# Antibody Fv mutations against bacterial L factor

The target was bacterial L factor, possibly a single domain of that protein. The site comprised helical surface and the adjoining acidic C-terminal tail.

Target sequence: MLKNALATLAQAQEESLGDNKPADDLLNLEGLDRDMAFKLAARGVCTLEDLADQGIDDLADIEGLTDEKAGELIMAARNICWFGDEA

Starting Fv, heavy chain (HC) and light chain (LC): VH: QVQLVQSGAEMKKPGSSVKVSCKASGGTSSKAPIDWVRQAPGQGLEWMGGIIRDSGYTKYAEKFQGRLTITADRATNTAYMELSSLRFEDTAIYYCARHAYSEGVPTALAYWGQGTLVTVSS VL: DIVMTQSPLSLPVTPGEPASISCRSNQSLLLLPGEDMLNWYLQRPGQSPQVLIYFASDRYPGVPDRFSGSGSGTDFTLKISRVEAEDVGVYYCMQDVQLPFTFGPGTKVDIK

All structures and binding effects described here came from computation rather than experiment. Numbering is sequential along each chain, not an antibody scheme. Residues labelled HC or LC belong to the binder, and unlabelled residues belong to the target.

Initially, the HC loops lay against W82, F83, D85 and E86 and also reached E49, D50 and D53. The LC covered the helical patch around M75. Each candidate was made from the running best and compared with it.

## HC G104->A + LC E35->M + LC L99->H

This candidate ranked lower than the starting design. In CDR-L3, LC H99 still hydrogen-bonded to D53 but lacked the leucine's backbone-to-backbone bond, and the salt bridge from HC K59 to D53 disappeared. HC A104 kept its backbone bond to N79, while LC position 35 still only grazed M75. Disturbance around D53 was a plausible cost.

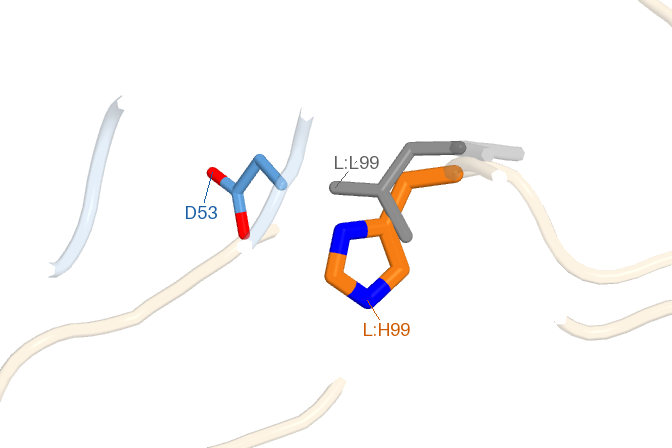
LC L99->H beside target D53, with the old side chain gray, the new one orange and target residues blue. Dashes in these pictures mark polar contacts in a single prediction; the text follows the consensus of the predictions, so the two can differ.

## HC I52->V

Valine at this CDR-H2 position ranked far lower. The isoleucine had rested against E49, whereas the shorter valine merely brushed C81. HC S29 also lost its hydrogen bonds to D85 and E86, and HC K31 left W82, suggesting a looser hold on the tail.

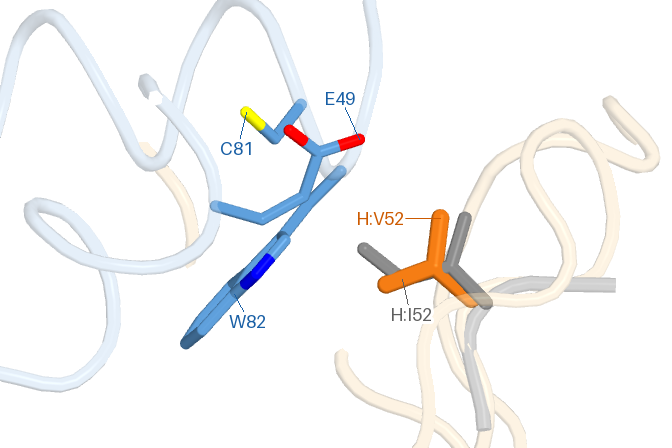
HC I52->V with target E49, C81 and W82.

## HC H99->Y

The tyrosine candidate ranked higher and became the running best. At the base of CDR-H3, histidine had contacted W82; tyrosine met F83 instead, and the pose shifted. HC P33 also reached F83, and HC K31 formed a backbone bond with D85 as HC S29 lost its earlier bonds to D85 and E86. The larger aromatic ring probably suited the hydrophobic F83 side chain.

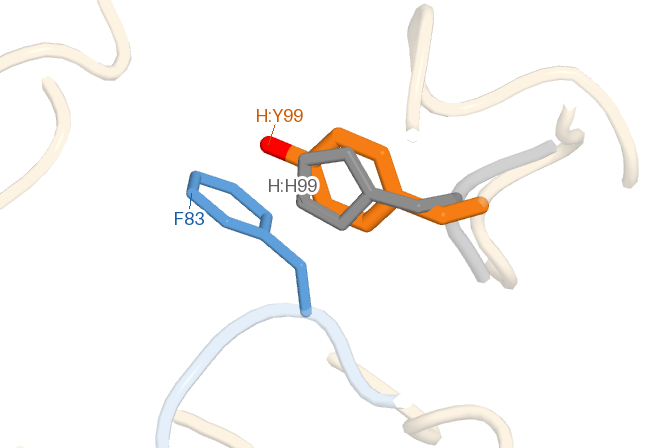
HC H99->Y near target F83, with the old binder laid onto the new pose.

## HC I52->L + LC L32->Y + LC F101->R

Together these mutations ranked far lower, and no reliable pose emerged. In the running best, HC I52 contacted C81 and G84, LC L32 covered G71, E72 and M75, and LC F101 lay against W82 and F83. Placing a charge beside those aromatic rings may have been costly, though it was not tested alone.

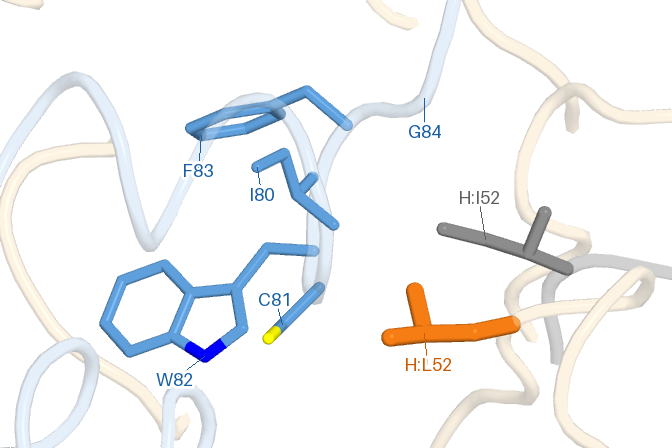
HC I52->L laid onto the earlier design's pose, with target I80 through G84.

## HC T58->N

A lower rank followed this CDR-H2 mutation. Threonine and asparagine both made only marginal contact with E49, so the contacts did not explain the decline.

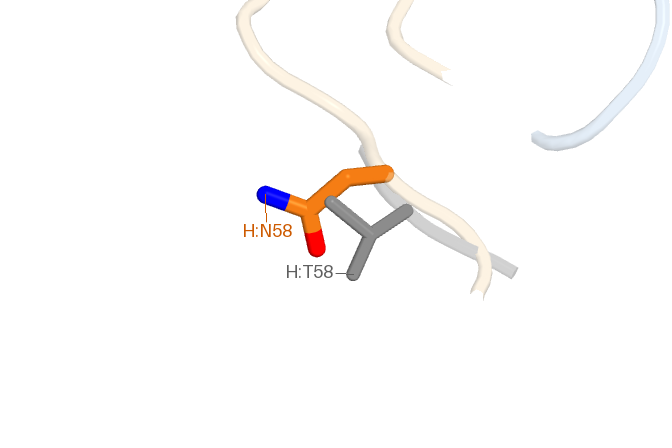
HC T58->N, with no target residue close enough to draw.

## HC A100->G + HC Y101->Q + LC L99->V

The candidate ranked lower. In CDR-H3, HC Y101 had spanned F83 through E86 and hydrogen-bonded to the F83 backbone; glutamine retained only contact with F83. HC G100 grazed F83, where alanine had made no stable contact. LC V99 moved from W82 to D53 as the pose shifted toward the starting arrangement. Loss of the broad tyrosine ring may have contributed.

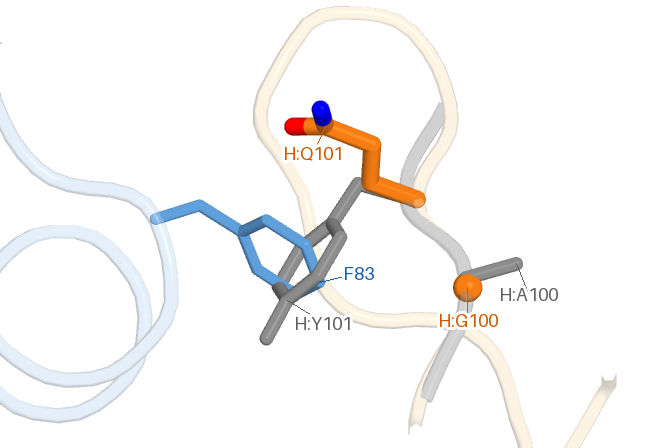
HC Y101->Q and HC A100->G near target F83, with the old binder laid onto the new pose.

## HC Y57->S + HC P106->E + LC L32->G

This combination ranked far lower and could not be placed on the target with confidence. HC Y57 had bonded to D25 and contacted E49, I80 and C81, HC P106 had met F83, and LC L32 had covered the helix near G71. All three mutations removed nonpolar surface, and the glutamate added negative charge near an acidic target, so several causes were possible.

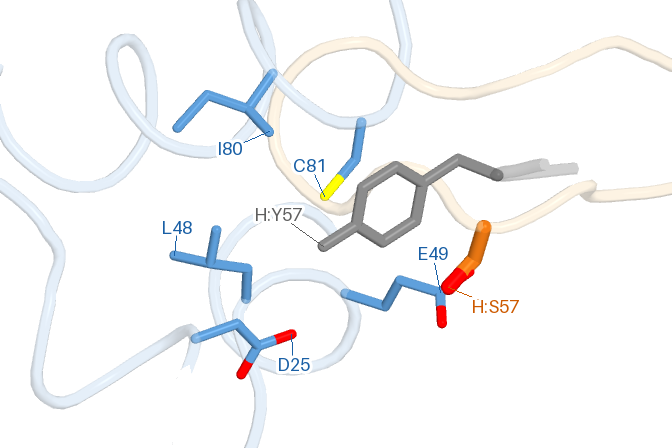
HC Y57->S laid onto the earlier design's pose, with target D25, L48, E49, I80 and C81.

## HC I52->V

With HC Y99 present, this mutation ranked lower than the running best. Valine kept the isoleucine's contact with G84 but exchanged C81 for W82. HC G104 gained a backbone bond to E86, which apparently did not offset HC K31 losing its hold on D85.

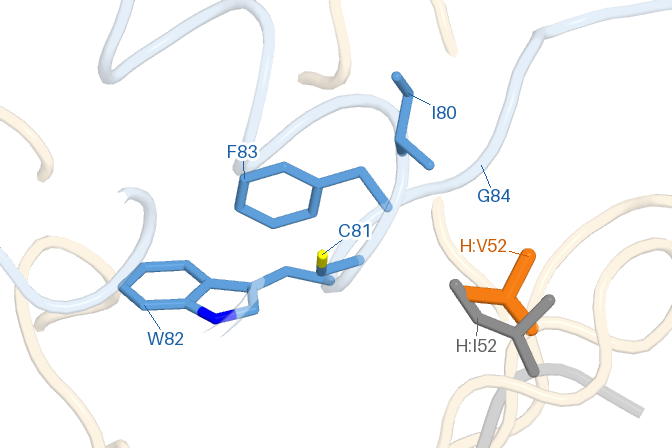
HC I52->V with target I80 through G84.

## HC S29->F + HC A32->G + LC M37->P

These mutations ranked far lower. In CDR-H1, HC F29 could not reproduce the serine's bond to the E86 backbone and only skimmed A87. HC G32 gained a backbone bond with D85 while HC K31 lost its own. LC M37 had contacted M75 and F83, but proline engaged neither, plausibly leaving that hydrophobic patch less covered.

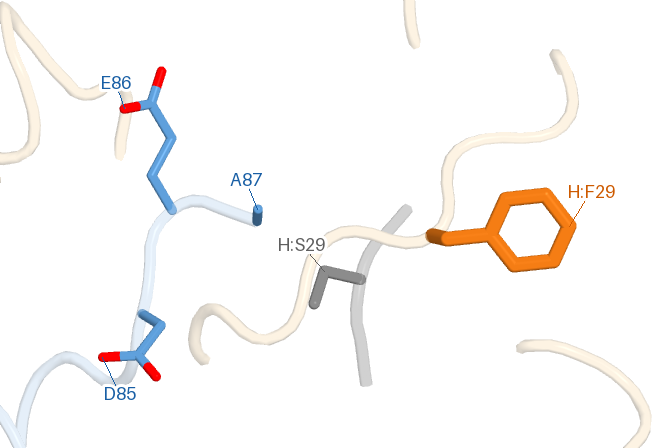
HC S29->F with target D85, E86 and A87.

## HC K31->N + HC P33->A + HC I52->V

This candidate ranked higher, and all three mutations were carried forward. HC N31 hydrogen-bonded to D85 in place of the lysine's backbone bond, and HC V52 exchanged C81 for W82. HC A33 kept contact with F83 and added a backbone bond to it, possibly because alanine has the amide hydrogen that proline lacks. HC A32 gained a backbone bond with D85, and HC Y101 with the backbones of G84 and D85.

Because HC I52->V alone had ranked lower, the gain probably depended on one or both CDR-H1 mutations, perhaps through closer pairing with the tail backbone.

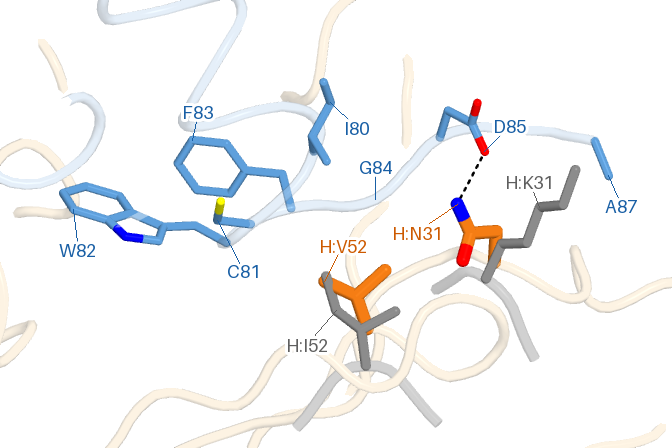
HC I52->V and HC K31->N with target I80 through D85 and A87.

## HC S29->G + LC L32->V + LC L99->G

Shortening these side chains produced a candidate that ranked far lower. HC position 29 lost its faint tail contacts, LC V32 only brushed the helix where leucine had met G71, and LC G99 gave up W82. The pose shifted, and the backbone bonds of HC A32 and HC A33 to D85 and F83 disappeared. LC L99 may have helped hold the tail in place through W82.

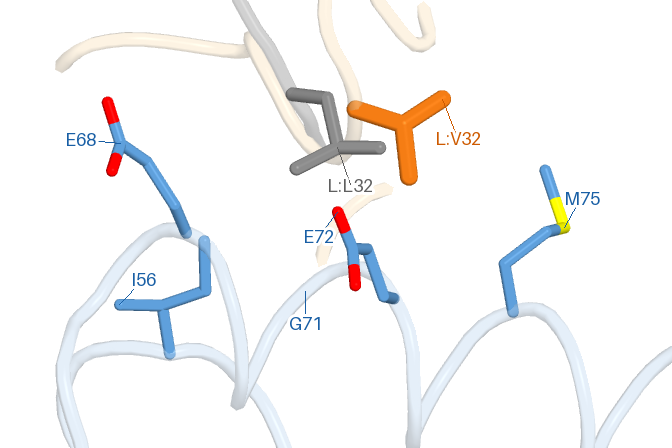
LC L32->V with target I56, E68, G71, E72 and M75.

## HC N31->W + HC P106->K + LC L31->F

The result ranked lower. In CDR-L1, LC F31 extended the leucine's contacts with I56 and M75 to G71, I74 and R78. However, HC W31 lost the bond to D85, and HC K106 only grazed M75 where proline had rested against N79 and F83. The HC losses may have outweighed the wider LC coverage.

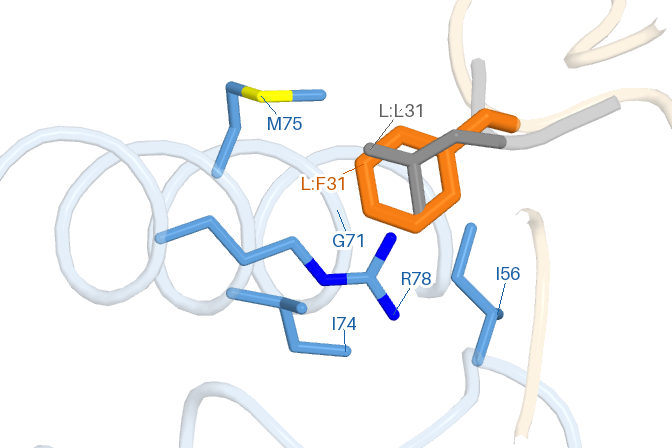
LC L31->F with target I56, G71, I74, M75 and R78.

## HC S29->T + HC Y101->N + LC F101->L

This set ranked far lower. HC N101 contacted F83 and E86 but lacked the tyrosine's bonds to the tail backbone, and LC L101 lost both W82 and F83. HC position 29 remained peripheral. The pose shifted, with HC A33 pairing with W82 instead of F83, suggesting that one or both aromatic rings had helped align the tail.

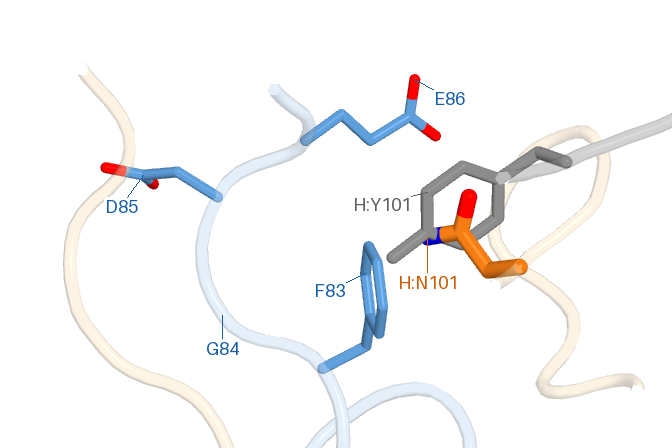
HC Y101->N with target F83 through E86.

## LC E35->K

The charge reversal ranked about level with the running best and was not kept. Neither side chain at this CDR-L1 position engaged the target consistently, which may explain the indifference. HC Y101 lost its bond to the D85 backbone without evident cost.

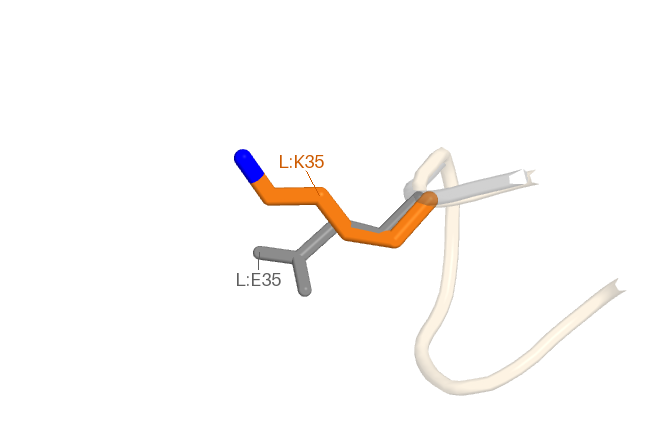
LC E35->K, with no target residue close enough to draw.

## HC S29->D + HC Y57->K + LC L99->R

With these charges introduced, the candidate ranked far lower. HC K57 lost the tyrosine's contacts with D25, E49 and I80 and barely reached C81, while HC K59 lost its hold on W82. LC R99 still met W82, and HC D29 stayed peripheral. Charged side chains may have been poorly suited to the nonpolar surface around C81 and W82.

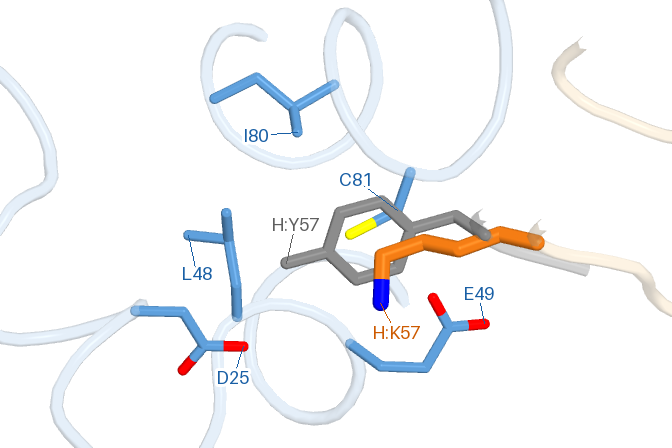
HC Y57->K with target D25, L48, E49, I80 and C81.

## LC F101->V

On its own, this CDR-L3 mutation ranked far lower. Phenylalanine had contacted W82 and F83, whereas valine reached neither, and HC Y101 lost contact with G84. A large nonpolar ring appeared necessary here, consistent with the earlier leucine and arginine candidates.

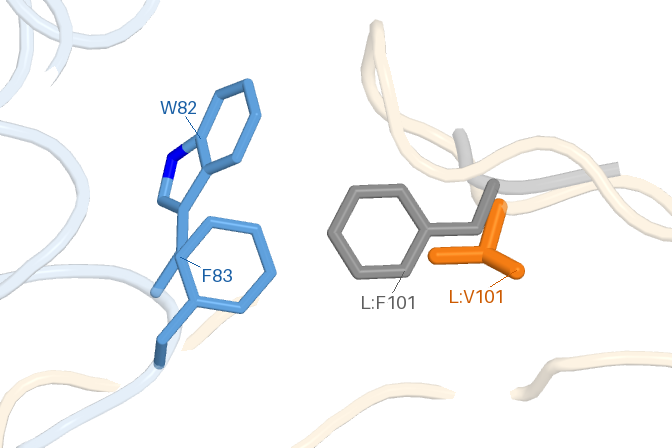
LC F101->V with target W82 and F83.

## HC Y57->I + HC V105->T + LC M37->F

This candidate ranked higher and became the running best. HC I57 kept contact with C81 but gave up D25, E49 and I80. LC F37 lay against M75, whereas methionine had met F83, and HC position 105 remained without stable contact. Nonpolar fit at C81 or M75 may have helped, but the contacts did not clearly explain the gain, and no mutation was isolated.

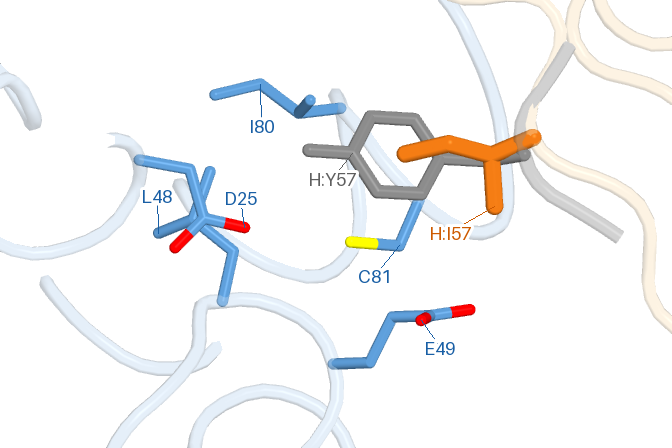
HC Y57->I with target D25, L48, E49, I80 and C81.

## Overall best design

The best design carried HC K31->N + HC P33->A + HC I52->V + HC Y57->I + HC H99->Y + HC V105->T + LC M37->F. It ranked far higher than the start, with a confidently predicted interface.

Final sequence: VH: QVQLVQSGAEMKKPGSSVKVSCKASGGTSSNAAIDWVRQAPGQGLEWMGGIVRDSGITKYAEKFQGRLTITADRATNTAYMELSSLRFEDTAIYYCARYAYSEGTPTALAYWGQGTLVTVSS VL: DIVMTQSPLSLPVTPGEPASISCRSNQSLLLLPGEDFLNWYLQRPGQSPQVLIYFASDRYPGVPDRFSGSGSGTDFTLKISRVEAEDVGVYYCMQDVQLPFTFGPGTKVDIK

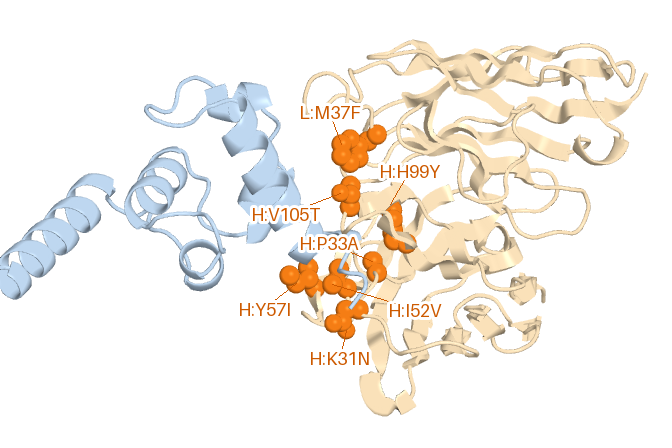
The final complex, with the target pale blue, the binder pale orange and side chains differing from the start as orange spheres.

## What the predictions favored

The predictions favored enclosing W82 and F83 with aromatic and other nonpolar side chains. Single mutations supported HC Y99 and LC F101 most directly, with HC V52, HC P106 and LC L99 completing the surround. The tail was best held through its backbone, by a CDR-H1 with small residues at HC 32 and 33, a polar residue at HC 31, and tyrosine at HC 101. Nonpolar side chains at LC 31, 32 and 37 covered the helical surface around I56, G71 and M75, while HC I57 met C81.

The predictions disfavored shrinking LC F101 and, outside the altered CDR-H1, shortening HC I52. On evidence from combined mutations only, they also disfavored replacing HC Y101, trimming LC L32 or LC L99, and placing charges against the hydrophobic patch. Although the target was acidic, no candidate with an added positive charge ranked higher.